# Editing a nanobody against a muconolactone isomerase domain-containing protein from Bacteroidota

Target sequence: MNRIILNITCELDKVPNIDVLLPKEFARGEELKQEGVLEHLFLKDNRMGAVLVFKDVDEARAQKIATSFPLFKYFEIDYIIADKLY

Starting nanobody, numbered sequentially like the target: QVQLVESGGGLVQPGGSLRLSCAASGFTIRDYIMGWYRQAPGKQRELVARFLGTSPGKYADSVKGRFTISGDNAKNTVYLQMNSLKPEDTAVYYCNALSVRPVPNPEDQQYWGQGTQVTVSS

Co-folded model of the target and the binder:
């Protein structure tokens, strides 16, 4: 089954009201985890974004789901289609 | 158990200086976005400055050039050096810690200190 990898760049310092938005961002991520869509969440070392792994969705659905993140308008996302081998 | 303890507030004349401290326990400040916020009577709480774990971040336009945020990881403490104070800087100053990581309980995503009063006499 394919995985959709979202390589997200986001400069948190440039987000107005990050203290309001970041808790909501993680709450949305938790909803997606409970739905079985968000398989993995990685935070980048430079604190400039994250890598998300979505399962059981195609790229079009992944793009639509990404718009539901409170921080979406501050994201630059590279979508990678990959097969999970193990 | 997380705790933020602010200190260093007080009464100062216009043009004076104060240094606020926020001592943190229960977490490492390097792993958080630390911030100073202030709230004047009848106004909404507003961001003053952010410390991004190892370096300063955003400052409010009204304090740029006068206030400096810094951190001391060894003491797990964030400071706000406030110079050239004006009457409009009068407020309760709050320390905030915002986790950059998901947390199981939303109440643990950020913490606030009790606040310290800064009064600049006109």

All structures and changes in binding described here are computed predictions, not measurements.

## S99G and Q109E

In the binder's CDR3, S99 grazes target L22 and F26, while Q109 rests against target P23 and F26. Predicted binding after S99G and Q109E is weaker, so the starting design remains the parent sequence. The variant has no reliable pose. Glycine may loosen the loop, and glutamate may be ill suited to this nonpolar patch.

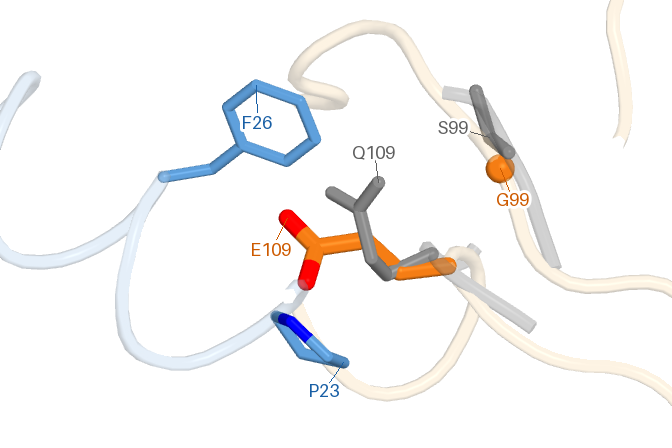
Q109E and S99G near target P23 and F26, with old side chains in gray, new ones in orange and target residues in blue. The close-ups each come from a single predicted structure, whose polar contacts are dashed; only those that persist from model to model count as bonds in the text.

## G57F and P102N

G57 in CDR2 lightly contacts target D13, and P102 in CDR3 lies against target F26. Adding G57F and P102N should weaken binding, and neither is kept. The complex cannot be modelled with confidence. Proline stiffens a loop and stacks well on aromatic rings, so its loss is one possible cause; added bulk at 57 is another.

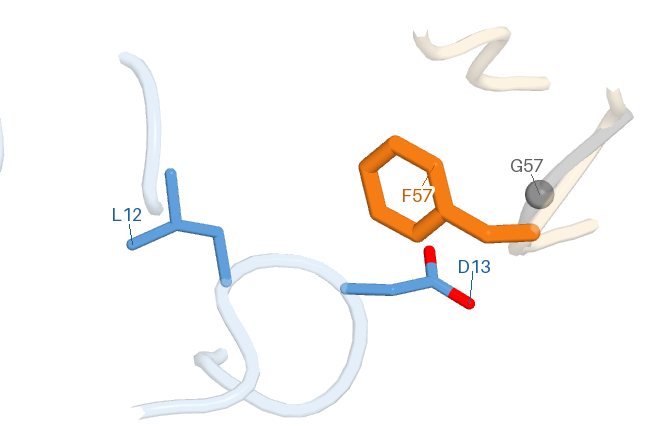
G57F near target L12 and D13, with the variant laid onto the earlier pose.

## R30K and L52G

R30 in CDR1 brushes target R47, and L52 in CDR2 leans on target D13. Between the parent sequence and the R30K/L52G variant, neither is predicted to bind clearly better, so the parent stays. Binder K30, G52 and Y32 now form backbone hydrogen bonds with target R47, which may offset the loss of the leucine side chain.

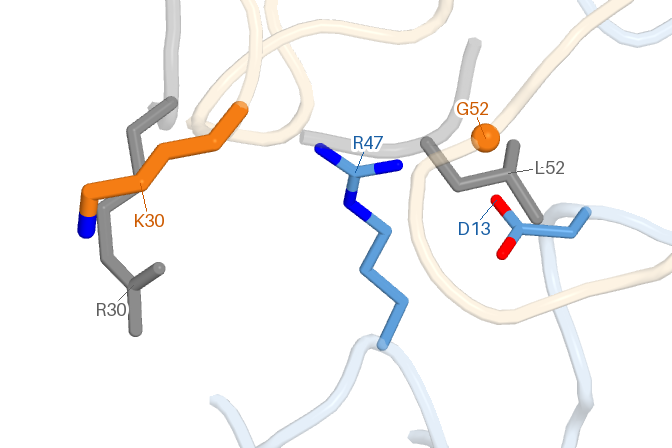
L52G and R30K with target D13 and R47.

## P102F and Q110T

In CDR3, P102 contacts target F26, and Q110 hydrogen-bonds to the backbone of target D19. After P102F and Q110T, computed binding is weaker and the pair is dropped. No dependable pose emerges. Phenylalanine is nonpolar but lacks proline's compact rigidity, and threonine may be too short to reach the target backbone.

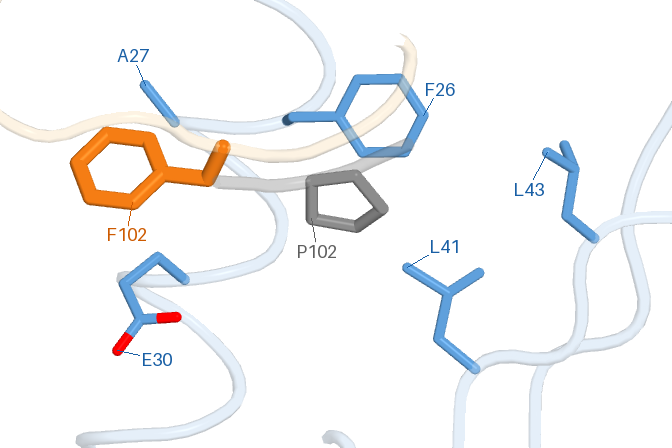
P102F among target F26, A27, E30, L41 and L43.

## G53R and G57R

Of these CDR2 glycines, G53 has no lasting target contact and G57 just reaches target D13. Introducing G53R and G57R is expected to loosen binding, and the parent sequence stands. R53 hydrogen-bonds to the backbone of target D45 and lies against target R47, while R57 holds no contact. Repulsion between R53 and the target arginine may outweigh the new bond.

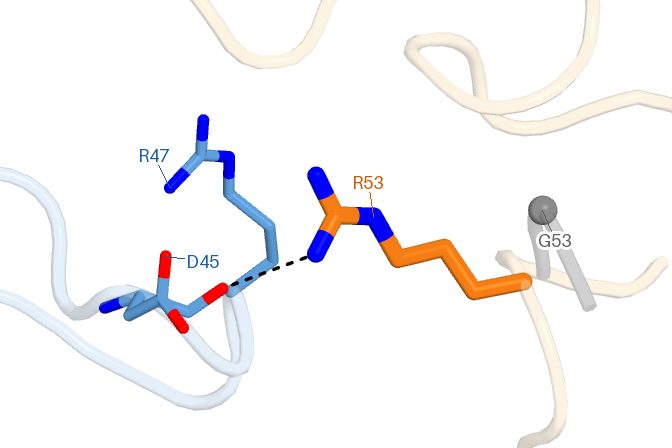
G53R near target D45 and R47, with the old binder laid onto the new pose.

## G57Y and Q109N

Binder G57 sits at the margin of target D13, and Q109 lies over target P23 and F26. Set against the G57Y/Q109N variant, the parent sequence is the better predicted binder and is retained. The variant's placement is uncertain. Asparagine may cover less of the nonpolar patch. All three large replacements at 57 also accompany weaker predictions, though none is tested alone.

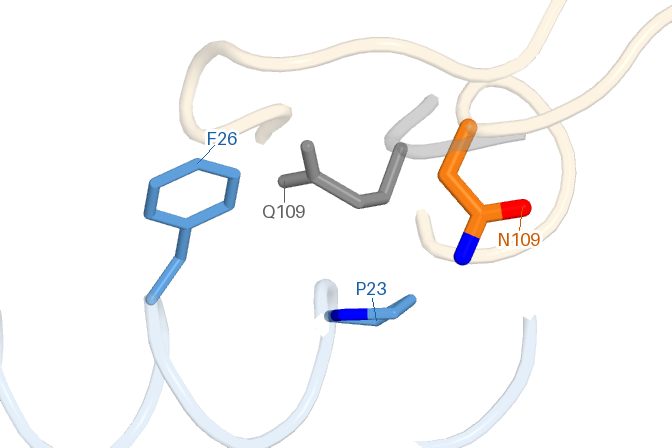
Q109N beside target P23 and F26.

## Y32H and T54G

Neither Y32 in CDR1 nor T54 in CDR2 touches the target consistently. Modelled binding after Y32H and T54G is stronger, and this variant becomes the parent sequence. The contacts do not explain the gain: the new residues also stay clear, while binder Q109 loses target P23 and Q110 loses its hydrogen bond to target D19. An indirect effect on loop shape is possible.

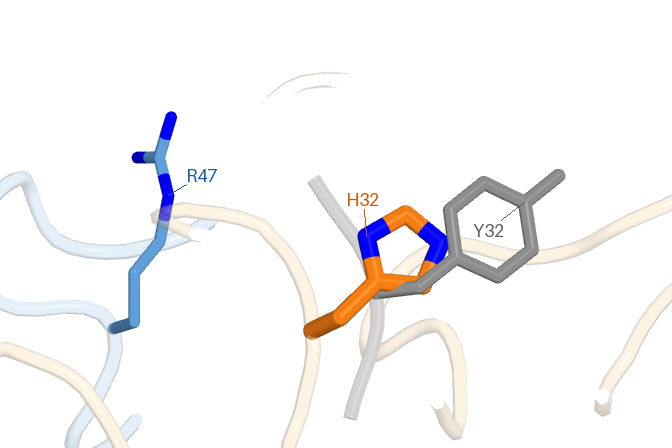
Y32H shown with target R47.

## F51I and R101S

F51 in CDR2 skims target D13, while R101 in CDR3 now sits near the like charge of target R47. Adding F51I and R101S should make binding weaker, and both are discarded. I51 still skims target D13, S101 only grazes target F26 and L43, and binder Q109 regains target P23. Serine removes the charge conflict but probably offers those nonpolar residues little, and F51 may have supported its own loop.

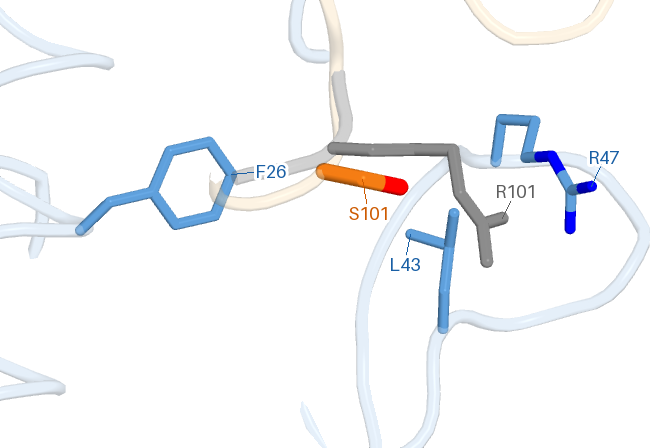
R101S near target F26, L43 and R47.

## K58L and R101L

K58 in CDR2 makes glancing contact with target D13 and K14, and binder R101 lies close to target R47. The predictions favor neither the parent sequence nor the K58L/R101L variant, so the parent is unchanged. L58 keeps the same light contacts, L101 only brushes target F26, L43 and R47, and binder R50 stops leaning on target D13. Removing the charge conflict may achieve little without close packing in its place.

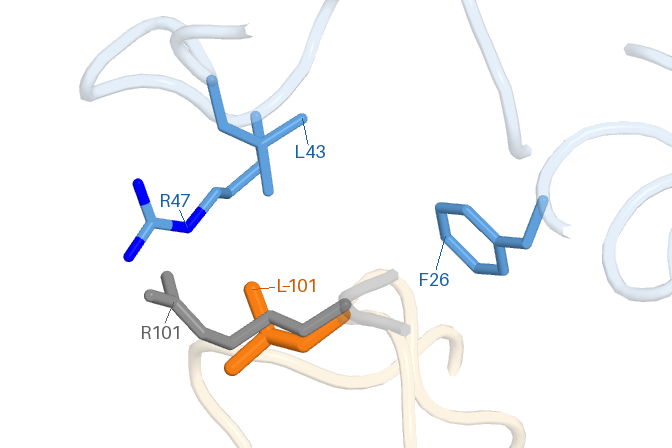
R101L with target F26, L43 and R47.

## I33P and S55Y

I33 in CDR1 nestles against target L12, D13 and I18, and S55 in CDR2 hydrogen-bonds to target D13. Predicted binding after I33P and S55Y is far weaker, and the edits are rejected. No credible pose remains. Proline could distort the backbone and lose nonpolar contact, while tyrosine is unlikely to place its hydroxyl where serine does.

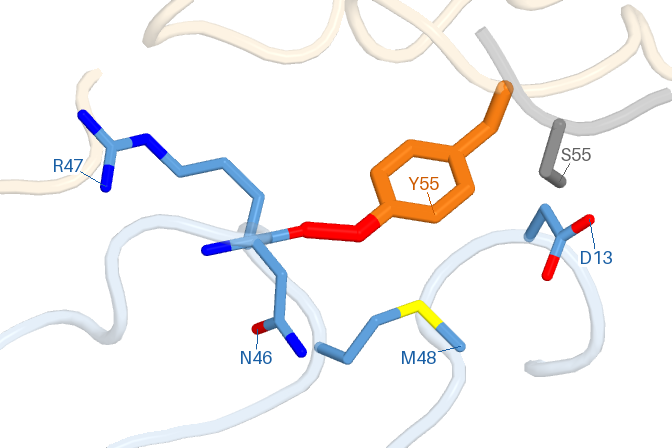
S55Y near target D13, N46, R47 and M48.

## L98N and V100M

In CDR3, L98 sits against target I18, D19 and L22, and V100 against target L12 and R47. Adding L98N and V100M should weaken binding greatly, so neither goes forward. The binder cannot be placed reliably. Asparagine brings a polar amide to a largely nonpolar surface, and methionine may be too long for the space valine fills.

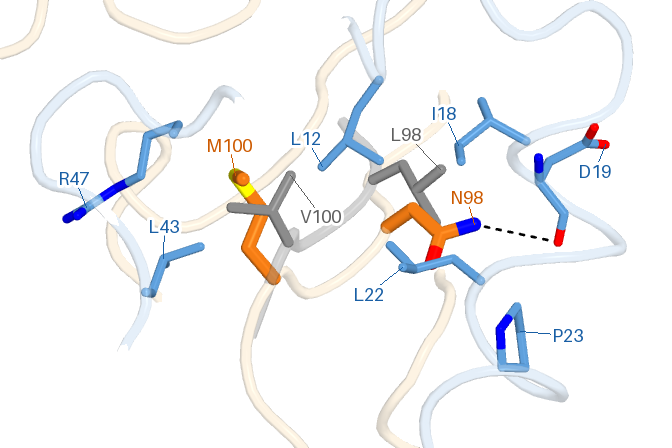
V100M and L98N among target L12, I18, D19, L22 and R47.

## L98Y and R101L

Binder L98 covers target I18, D19 and L22, with R101 near target R47. The parent sequence is predicted to bind better than the L98Y/R101L variant and stays in place. Y98 contacts target D19 and L22 and hydrogen-bonds to the D19 backbone, but loses target I18; L101 grazes target F26 and L43. Because R101L made little difference alongside K58L, tyrosine is the likelier cause, its bond perhaps a poor trade for nonpolar contact.

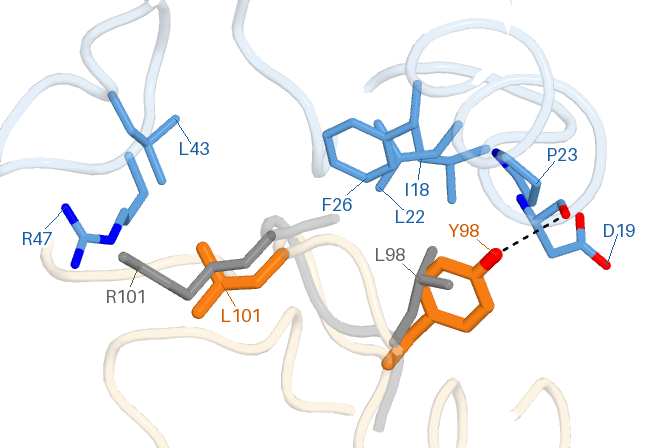
L98Y and R101L near target I18, D19, L22, F26 and L43.

## I29F and Q110R

I29 in CDR1 has no persistent target contact, and Q110 in CDR3 now only skims target D19. Computed binding after I29F and Q110R is about the same, and the pair is not adopted. F29 remains out of contact, while R110 forms a salt bridge with target D19 and a hydrogen bond to its backbone. These bonds may merely replace interactions with water.

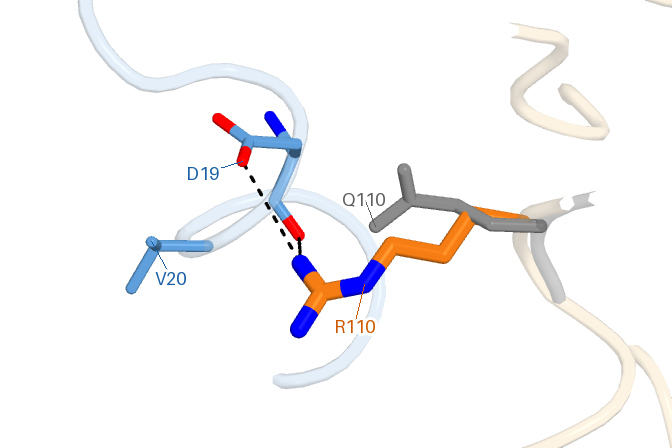
Q110R beside target D19 and V20.

## R101I and P104D

In CDR3, R101 is close to positively charged target R47, and P104 has no steady partner on the target. Adding R101I and P104D should make binding tighter, and both enter the parent sequence. I101 settles against target L43 and binder V100 gains target L22, although binder R50 stops leaning on target D13. Isoleucine plausibly both relieves repulsion and fits more closely than serine or leucine, but D104, still out of contact, may contribute indirectly.

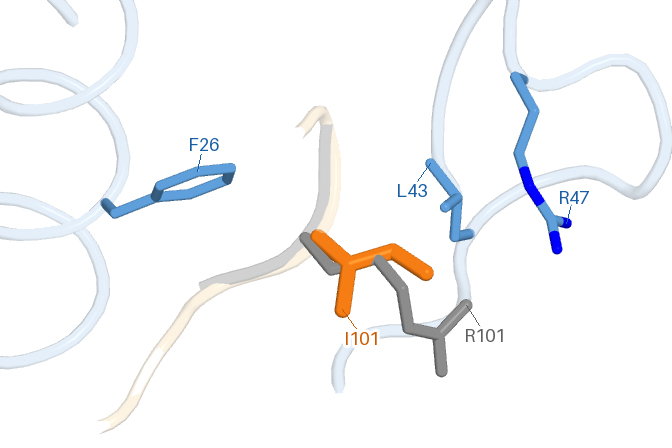
R101I among target F26, L43 and R47.

## G53L and Q109M

G53 in CDR2 stays clear of the target, while Q109 in CDR3 now rests on target P23 and F26. Compared with the parent sequence, the G53L/Q109M variant is the better predicted binder and replaces it. M109 spans target L22, P23 and F26, whereas L53 finds no lasting contact. Methionine's flexible, nonpolar chain probably suits this helix face better than polar side chains do, though the edits are not separated.

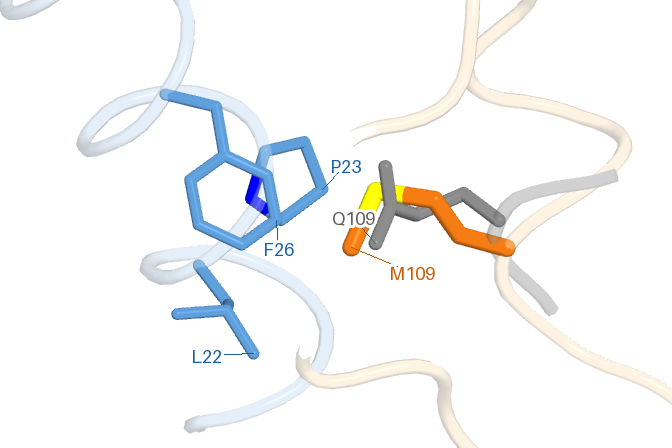
Q109M with target L22, P23 and F26.

## R30Y and I33W

In CDR1, R30 now forms a salt bridge and a hydrogen bond with target D45, near target R47, and I33 contacts target L12, D13 and I18. Modelled binding after R30Y and I33W is much weaker, and both are set aside. The pose is no longer trustworthy. Tyrosine cannot keep the salt bridge, and tryptophan probably overfills the space at 33.

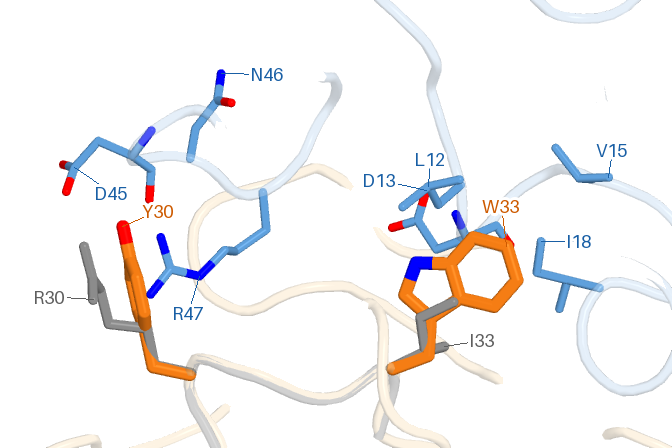
I33W and R30Y near target L12, D13, I18, D45 and R47, with the variant laid onto the earlier pose.

## I33V and I101V

Binder I33 meets target L12, D13 and I18, and I101 meets target L43. Adding I33V and I101V is expected to weaken binding, so both isoleucines stay. V33 retains only target D13, and V101 just brushes target F26 and L43. Each valine is one carbon smaller than isoleucine, apparently enough to loosen the nonpolar fit.

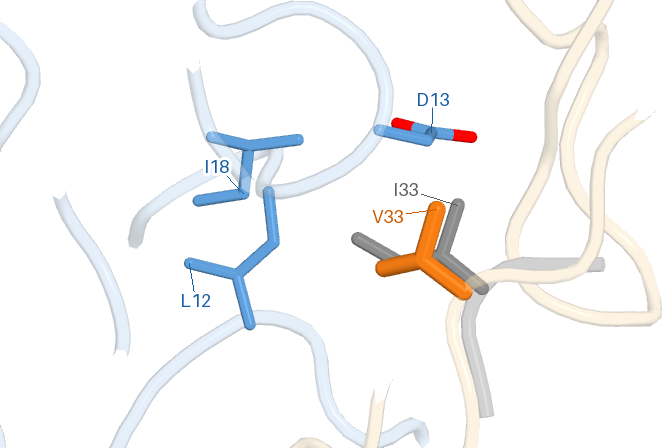
I33V beside target L12, D13 and I18.

## L98Y and P102S

In CDR3, L98 lies against target I18 and D19, and P102 against target F26. The parent sequence is by far the better predicted binder, and the L98Y/P102S variant is dropped. Its complex cannot be modelled reliably. The earlier L98Y variant kept a pose, so losing proline's rigidity and ring contact may compound the damage, although the parent has also changed.

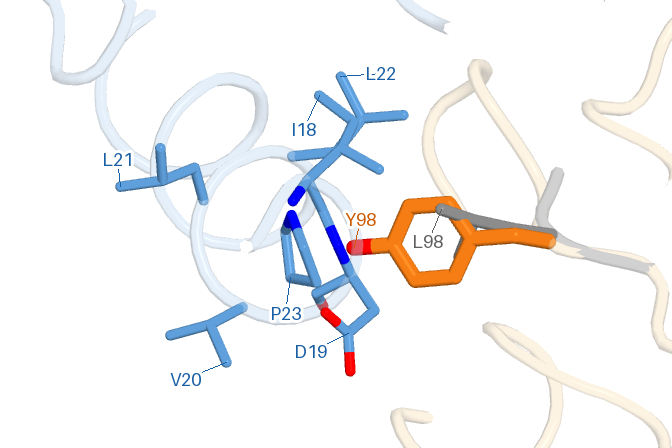
L98Y near target I18, D19, L22 and P23, with the variant laid onto the earlier pose.

## I33D and S55A

Binder I33 rests on target L12, D13 and I18, while S55 hydrogen-bonds to target D13. After I33D and S55A, predicted binding is far weaker, and the parent sequence is kept. No convincing pose is found. Aspartate would put a negative charge beside target D13 and two nonpolar residues, and alanine lacks serine's hydrogen-bonding hydroxyl.

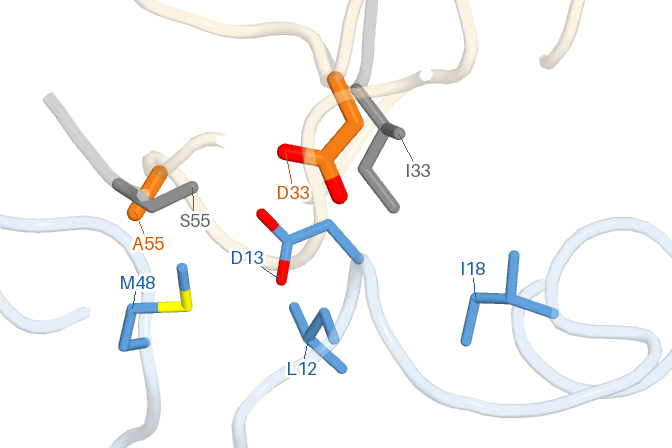
I33D and S55A near target L12, D13, I18 and M48, with the variant laid onto the earlier pose.

## The resulting design

The best design carries Y32H, G53L, T54G, R101I, P104D and Q109M. It has a confidently modelled interface and is predicted to bind far better than the starting nanobody.

Final sequence: QVQLVESGGGLVQPGGSLRLSCAASGFTIRDHIMGWYRQAPGKQRELVARFLLGSPGKYADSVKGRFTISGDNAKNTVYLQMNSLKPEDTAVYYCNALSVIPVDNPEDMQYWGQGTQVTVSS

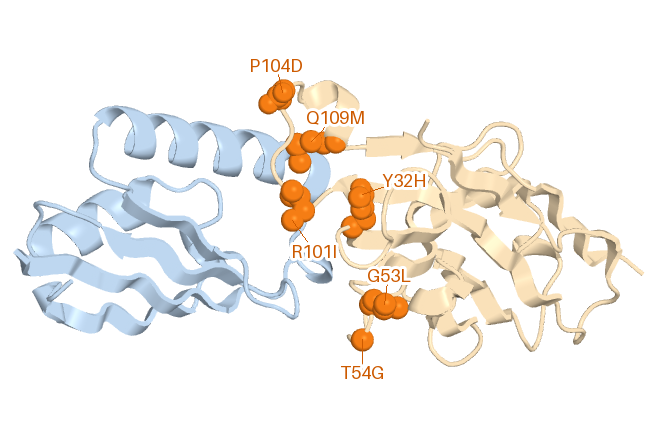
The whole final complex, with the target in pale blue, the binder in pale orange and side chains that differ from the start as orange spheres.

## What the target wants from a binder

The predictions favor closely fitted nonpolar side chains, although paired edits leave each position's share uncertain. Binder I33 covers target L12 and I18, L98 covers target I18 and D19, and V100 reaches target L12, L22 and R47. Isoleucine at 101 suits target L43, proline at 102 suits target F26, and methionine at 109 spans target L22, P23 and F26.

Polar contacts complete the modelled interface. Binder S55 hydrogen-bonds to target D13 and R50 to the backbone of target D13 and V15, while binder R30 and D31 form salt bridges with target D45 and R47, respectively. Binder L52 also contacts target L12, D13, R47 and M48, though an early variant tolerates its loss.

The predictions argue against changing the size or polarity of 33 and 98, replacing P102, adding bulk at 57, putting asparagine or glutamate at 109, or placing arginine at 53 or 101 near target R47. Extra hydrogen bonds and salt bridges bring no dependable predicted gain; the more promising course is to preserve and extend the nonpolar fit.